# Side-chain swaps in a minibinder against a plant UBC core domain protein

Target, a UBC core domain-containing protein from flowering plants (Mesangiospermae): MALGSGSSVVVPRNFRLLEELERGEKGIGDGTVSYGMDDGDDIYMRSWTGTIIGPHNSVHEGRIYQLKLFCDKDYPVKPPSVRFHSRINMSCVNHETGVVEPKKFGLLGSWQSEYTMEDILTQLKKEMAAPQNRKLVQPPEGTYF

Starting minibinder, 71 residues: MKKFSKKELKKLNKEQKKEILEREIKYFLAQLEEFIEEVESGEIERSEENENLFKKYAKKLIRKIEELKKL

In silico complex, binder last:
């Protein structure tokens, strides 16, 4: 834990987001999840686009999914809003809107301030291969909510 | 802040490179000023970790300024 255990000191929102920006720029793992800031001139760093490559052994395999993450003023105390832009049929995703529903996705539903946008994208990718999603019929590739 | 690939960066002329650096400098400066204002208002307490983060981004700002001077 970079902030130290049991500390009441709050890392500034903008420094936290700058750390996440740097992490995304350096590249995450094998590159199957990535994210970047939408507006380089937004000093509040609110709007982000994420990308997930569907994992092997899933109905999402090989597809490239674009997501929107929105970090409001109270991030990271509160989670970002997350929605798929690329159409997907997935248990935690609202079929009509693309919103990742906190009631069905534990990272958003039981949010901790140390969780990151990387954690969200990584766990979403992991759940694409989970049993509840294995046989869901997918919308045509290249369609959007 | 738009990020360019290495190939795209090599195609930019000197004036375009200066413009990109100037925008990045303004952006990082705004972030450092925000931290200072939050400390002065009491919204954020100074800590070793927060000071280290401030120094990290101040060094990035300084490096960008030095790069601009070379153009």
């Amino acid at each position: 834990m970079a902030l130290g255990s049991g500390s009441s000191v709050v890392v500034p929102r903008n420094f936290r987001l700058l750390e996440e920006l740097e992490r995304g720029e350096k590249g995450i793992g094998d590159g199957t999840v990535s994210y970047g800031m939408d507006d380089g001139d937004d000093i509040y760093m609110r709007s982000w686009t994420g990308t997930i490559i569907g994992p092997h052994n899933s109905v999402h395999e090989g597809r490239i999914y674009q997501l929107k993450l929105f970090c409001d003023k109270d991030y990271p105390v509160k989670p970002p809003s997350v929605r798929f832009h690329s159409r997907i049929n997935m248990s935690c995703v609202n079929h009509e809107t693309g919103v990742v529903e906190p009631k069905k996705f534990g990272l958003l539903g039981s949010w901790q301030s140390e969780y990151t946008m990387e954690d969200i994208l990584t766990q979403l990718k992991k759940e694409m291969a989970a049993p509840q999603n294995r046989k869901l019929v997918q919308p045509p590739e290249g369609t959007y909510f | 802040m738009k990020k360019f690939s290495k190939k795209e960066l090599k195609k930019l002329n000197k004036e375009q490179k200066k413009e990109i650096l100037e925008r990045e400098i303004k952006y990082f400066l705004a972030q450092l000023e925000e931290f200072i204002e939050e400390v002065e208002s009491g919204e954020i307490e100074r800590s070793e970790e927060n000071e280290n983060l401030f120094k990290k981004y101040a060094k990035k700002l300084i490096r960008k300024i030095e790069e601009l001077k070379k153009l």

The site centred on a target helix bearing polar Asn14, hydrophobic Phe15, Leu18 and Leu21, and acidic Glu19, Glu22 and Glu25. Beside it lay the target's Val11 and Pro12 and the mostly looped stretch from Met37 to Met45. The binder faced this surface with two helices.

All structures were computed, and so was every verdict on whether a swap strengthened, weakened or maintained binding; nothing was measured. Swapped residues always belonged to the binder.

## 1. Positions 34 and 53

With leucine in place of Glu34 and arginine in place of Leu53, predicted binding was improved. On helix 1, Glu34 had only grazed target Asn14, whereas leucine rested against target Ile43. On helix 2, arginine kept the old contacts with target Val11 and Phe15 and formed a salt bridge with target Glu19. Its long stem and charged tip plausibly suited this border between greasy and acidic surface. Neither swap was tested alone, and both entered the current lead.

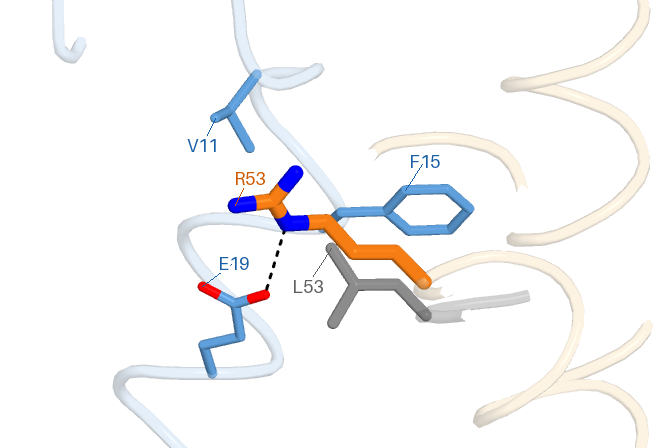
Arginine (orange) in place of Leu53 (gray), with target Val11, Phe15 and Glu19 (blue). Throughout, dashed lines are the polar contacts of just the one model drawn; the text follows the consensus of the predictions, so the two can differ.

## 2. Positions 5 and 57

Asparagine in place of Ser5, together with histidine in place of Tyr57, was expected to hurt. Loop position 5 had no lasting target contact either way. On helix 2, histidine still met target Phe15 and Leu18 but lost tyrosine's packing and hydrogen bond with target Glu22. That made position 57 the likelier cause, though this candidate could not separate the swaps.

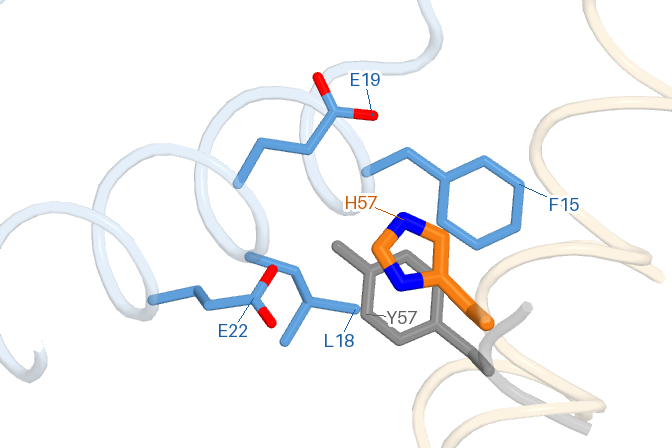
Histidine in place of Tyr57, with target Phe15, Leu18, Glu19 and Glu22.

## 3. Positions 34 and 48

Tyrosine in place of Leu34 and phenylalanine in place of Glu48 made predicted binding much weaker. Tyrosine left target Ile43 for target Asn14 and Tyr44, perhaps because the ring fitted poorly where leucine had sat. Position 48, on helix 2, never settled against the target, so any cost there was invisible in the contacts. Neither swap was kept.

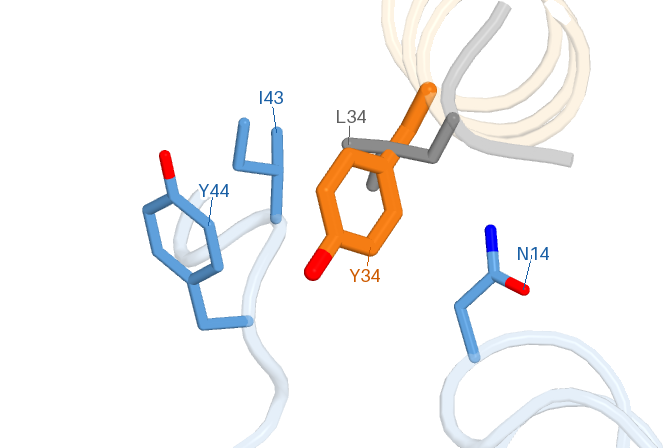
Tyrosine in place of Leu34, with target Asn14, Ile43 and Tyr44.

## 4. Position 57

On its own, histidine in place of Tyr57 reduced predicted binding. The ring again stayed on target Phe15 and Leu18 and let go of target Glu22, which also lost its salt bridge with binder Lys56. Histidine is smaller and more polar than tyrosine, and probably covered this hydrophobic patch less well. The current lead kept tyrosine.

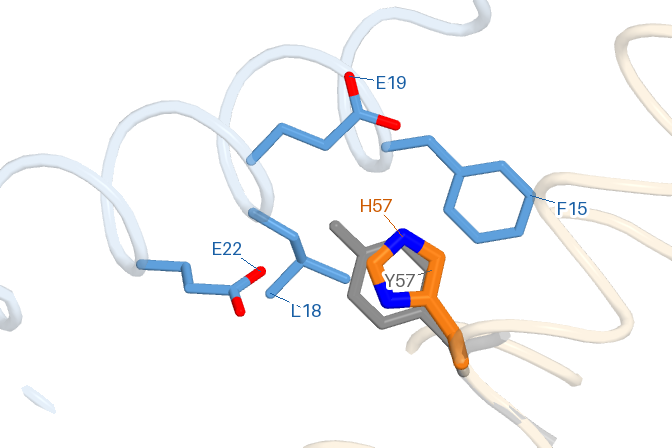
Histidine in place of Tyr57, beside target Phe15, Leu18, Glu19 and Glu22.

## 5. Positions 1 and 48

This candidate had glutamine in place of Met1 and threonine in place of Glu48, and predicted binding was greatly reduced. Met1, at the binder's looped tip, had touched target Gly40 and shared a backbone hydrogen bond with it; glutamine held neither contact. Position 48 still had no stable partner, although threonine is generally less comfortable in a helix than glutamate. The loss could not be assigned to either swap, and both were dropped.

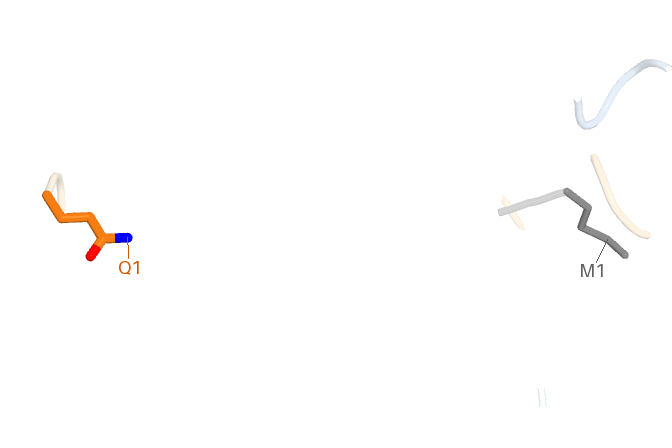
Glutamine in place of Met1, with the old binder overlaid on the new pose and no target residue near enough to draw.

## 6. Position 27

Tryptophan in place of Tyr27 was expected to enhance affinity. From helix 1, tyrosine had lain along target Asp41, Asp42 and Ile43, hydrogen bonding to the Asp42 backbone. Tryptophan kept that bond, added another to the backbone of target Gly40, and reached target Leu18, Met37 and Met45. The added hydrophobic burial seemed to outweigh the loss of the hydrogen bond between binder Tyr57 and target Glu22. This became the current lead.

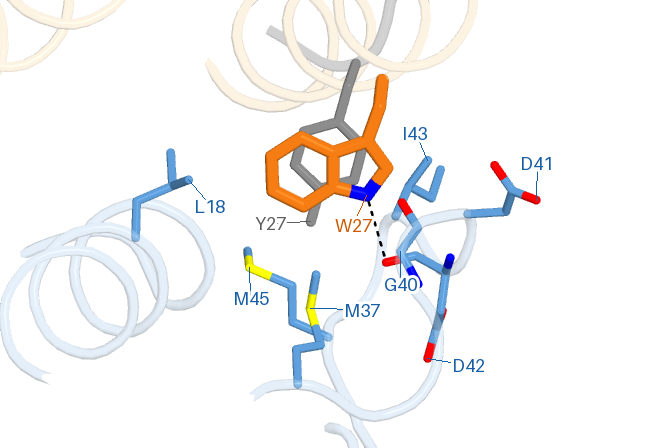
Tryptophan in place of Tyr27, among target Leu18, Met37, Gly40, Asp41, Asp42, Ile43 and Met45.

## 7. Positions 1 and 27

With lysine in place of Met1 and tyrosine in place of Trp27, predicted binding was stronger, and this candidate became the current lead. Lysine gave up methionine's contacts with target Gly40 and Asp41, and the binder shifted. Tyrosine now sat against target Leu21, Met37 and Met45 and hydrogen bonded to the Gly40 backbone. Binder Arg23 traded its salt bridge from target Asp41 to target Glu25, and binder Phe28 reached target Glu22.

The sequence differed from candidate 1 only at position 1, which pointed to lysine as useful alongside Tyr27. Its own contacts did not explain why, and simply freeing the tip was no guarantee, as candidate 5 had shown. Tryptophan was never paired with this lysine.

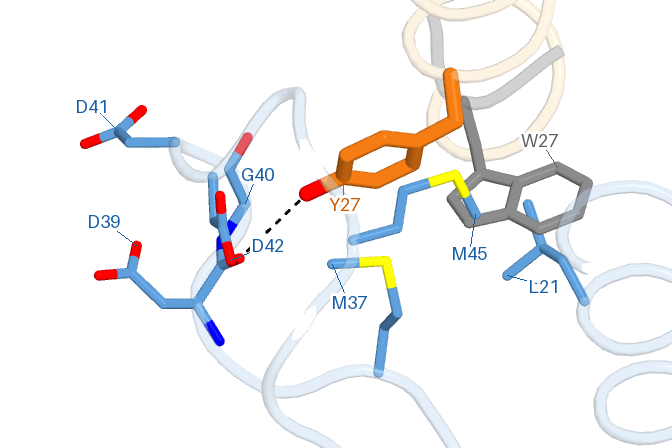
Tyrosine in place of Trp27, with the old binder overlaid on the new pose, near target Leu21, Met37, Gly40 and Met45.

## 8. Position 57

In the shifted binder, histidine in place of Tyr57 left predicted binding far weaker. Tyrosine had covered target Phe15 and Leu18, but the new complex could not be modelled reliably, so its contacts were unknown. Since Tyr57 no longer hydrogen bonded to target Glu22 in the current lead, its value apparently went beyond that bond.

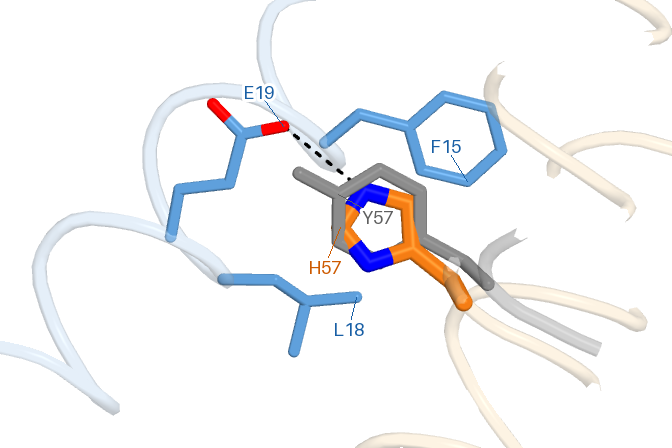
Histidine in place of Tyr57, with target Phe15, Leu18 and Glu19.

## 9. Position 31

Methionine in place of Gln31 was expected to reduce affinity sharply. Both side chains, on helix 1, nestled against target Asn14, Leu18 and Met45, but only glutamine hydrogen bonded to Asn14 and the backbone of target Ile43. Methionine offered similar bulk without an amide, probably leaving those polar groups poorly partnered. Glutamine stayed.

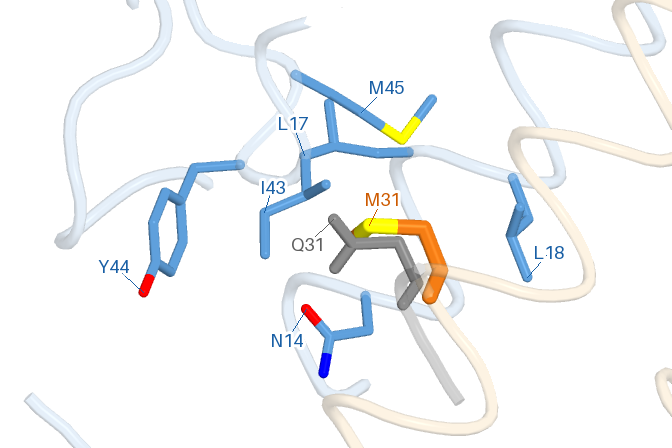
Methionine in place of Gln31, among target Asn14, Leu18, Ile43 and Met45.

## 10. Position 28

Leucine in place of Phe28 greatly reduced predicted binding. The helix 1 phenylalanine had leaned on target Leu18 and Glu22, while leucine made no persistent contact. Binder Arg23 also lost target Glu25, and binder Tyr27 lost target Leu21. The ring's reach may have helped hold the shifted arrangement, and it was retained.

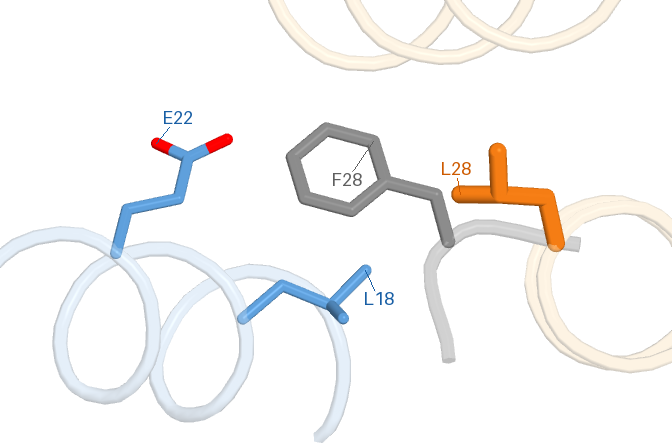
Leucine in place of Phe28, with target Leu18 and Glu22.

## 11. Position 27

With arginine in place of Tyr27, predicted binding was much weaker. The binder moved, and arginine kept target Leu21 but abandoned target Met37, Met45 and the Gly40 backbone. It formed a salt bridge with target Glu25 while binder Arg23 lost its own. The swap appeared to sacrifice aromatic packing for a charge pairing the binder already had, and it was discarded.

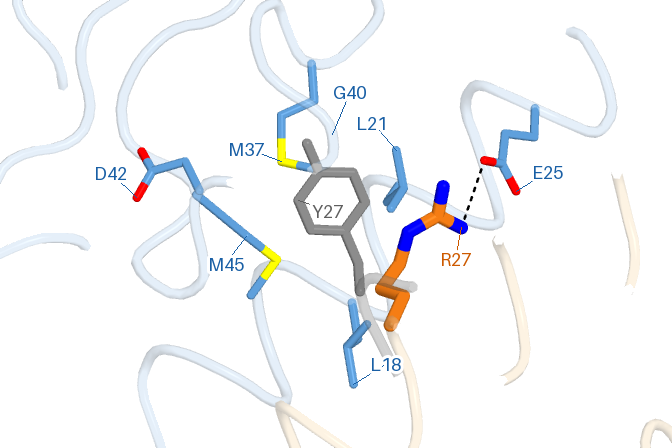
Arginine in place of Tyr27, near target Leu21, Glu25, Met37, Gly40 and Met45.

## 12. Position 54

Tyrosine in place of Phe54 left predicted binding essentially unchanged. This helix 2 position went from brushing target Phe15 to resting on it. The extra hydroxyl seemed tolerated, but the closer contact brought no clear benefit, so the current lead stood.

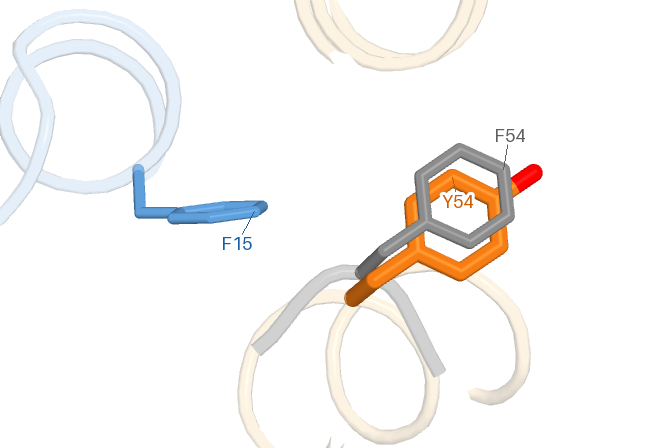
Tyrosine in place of Phe54, beside target Phe15.

## 13. Position 20

With threonine in place of Ile20, predicted binding was about the same. Both branched side chains touched target Glu25 from helix 1, suggesting that this contact did not require a fully hydrophobic residue. The swap was not carried forward.

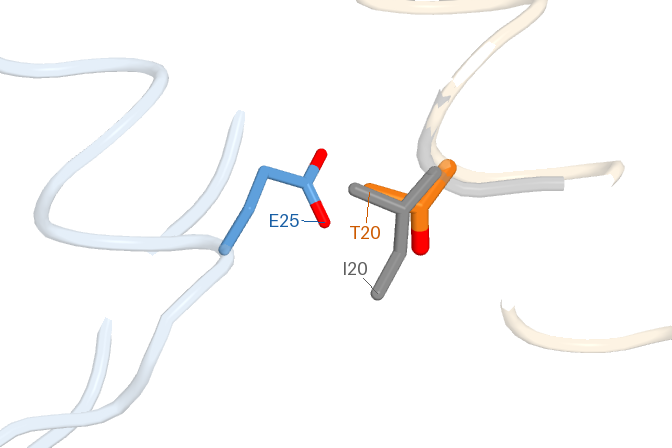
Threonine in place of Ile20, beside target Glu25.

## 14. Positions 4 and 57

Tyrosine in place of Phe4 plus histidine in place of Tyr57 was expected to hurt badly. Loop position 4 had no consistent target contact before or after, and histidine met target Phe15 and Leu18 as tyrosine had. The contacts did not explain the loss, though it agreed with the earlier histidine candidates.

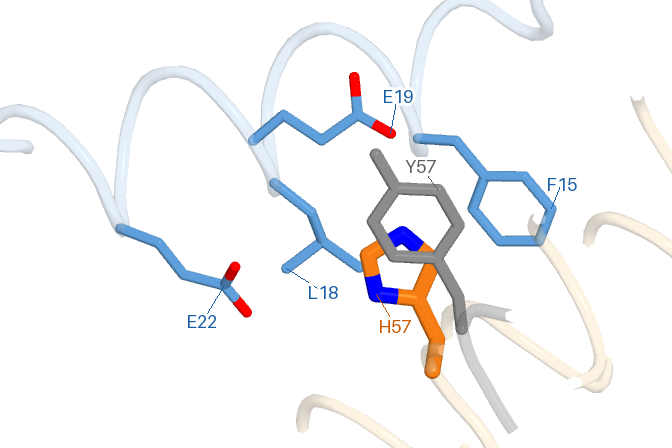
Histidine in place of Tyr57, near target Phe15, Leu18, Glu19 and Glu22.

## 15. Positions 1 and 31

Methionine in place of Lys1 and methionine in place of Gln31 gave far weaker predicted binding. No dependable placement of the binder emerged. Removing the amide that bonded to target Asn14 and Ile43 had already been costly alone; the share due to position 1 was unclear.

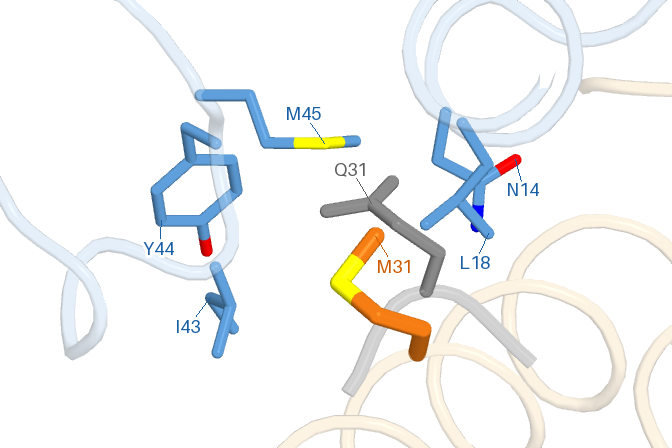
Methionine in place of Gln31, with target Asn14, Leu18, Ile43, Tyr44 and Met45.

## 16. Position 38

Serine in place of Glu38 sharply reduced predicted binding. Glutamate had hydrogen bonded to target Asn14 from helix 1, and serine, presumably too short, found no lasting partner. Binder Gln31 and Phe35 also stopped packing against that asparagine, hinting that the contacts around it supported one another. Glutamate stayed.

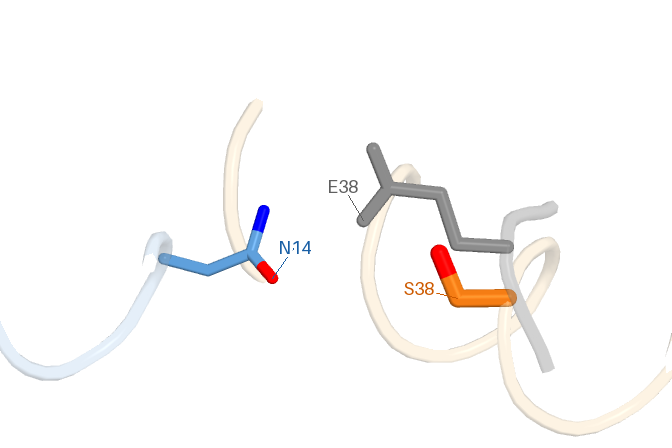
Serine in place of Glu38, with target Asn14.

## 17. Position 50

Tyrosine in place of Asn50 was expected to reduce affinity greatly. The helix 2 asparagine had sat against target Pro12. A large ring may have crowded that loop, but the modelled complex was too uncertain to confirm it. The swap was set aside.

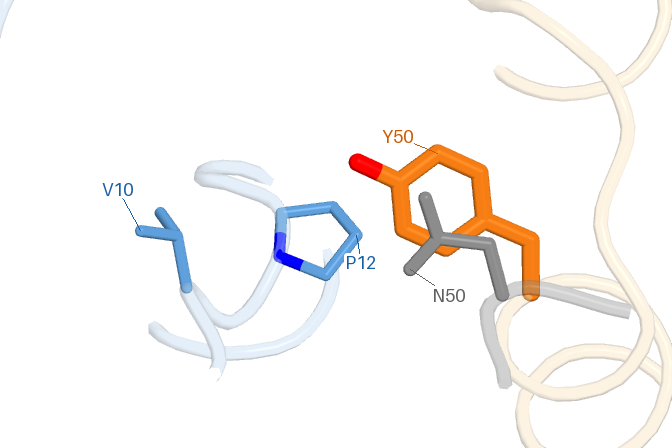
Tyrosine in place of Asn50, with target Val10 and Pro12.

## 18. Positions 31 and 57

With methionine in place of Gln31 and histidine in place of Tyr57, predicted binding was far weaker. The original residues had hydrogen bonded to target Asn14 and Ile43 and covered target Phe15 and Leu18; their replacements could not be located with confidence. Each swap had been unfavorable alone, and neither rescued the other.

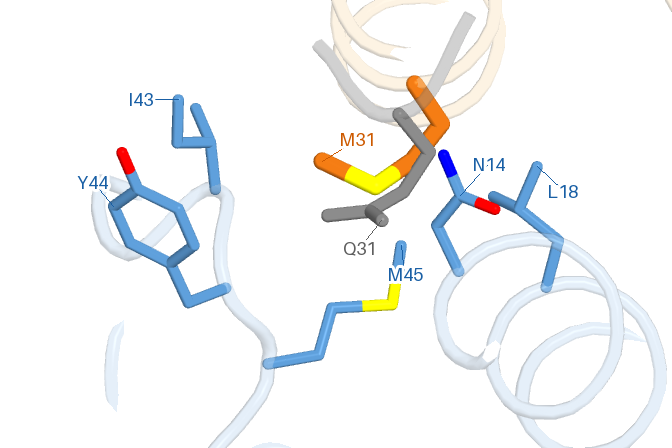
Methionine in place of Gln31, near target Asn14, Leu18, Ile43, Tyr44 and Met45.

## The resulting design

Candidate 7 was the best overall, with much stronger predicted binding than the start and a confidently modelled interface. It carried lysine in place of Met1, leucine in place of Glu34 and arginine in place of Leu53.

Final sequence: KKKFSKKELKKLNKEQKKEILEREIKYFLAQLELFIEEVESGEIERSEENENRFKKYAKKLIRKIEELKKL

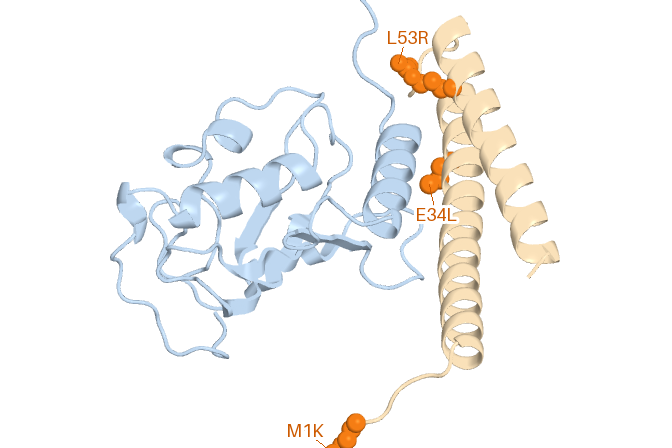
The whole final complex, with the target pale blue, the binder pale orange and side chains that differ from the start as orange spheres.

## What this target wants from a binder

The predictions favored aromatic binder residues over the target's hydrophobic surface: Tyr27 on target Leu21, Met37 and Met45, Phe28 on target Leu18, and Tyr57 on target Phe15 and Leu18. At position 27, tryptophan also served in the earlier arrangement, and both rings could hydrogen bond to the target's loop backbone. Target Asn14 was best met by polar side chains with enough reach, namely binder Gln31 and Glu38.

Around that core, the favored design placed Leu34 against target Ile43 and Tyr44, compact Asn50 against target Pro12, and Arg53 along target Val11, Pro12 and Phe15, no longer bridging to Glu19. Binder Arg23 paired with target Glu25, and binder Lys60 and Lys64 with target Glu22. Lysine was favored at position 1 despite lacking a stable contact, and positions 20 and 54 tolerated modest swaps.

The predictions argued against histidine at binder position 57, leucine at 28, arginine at 27, methionine at 31, serine at 38 and tyrosine at 50. Tyrosine at 34, glutamine at 1 and changes at 48 were also suspect, though tested only in pairs.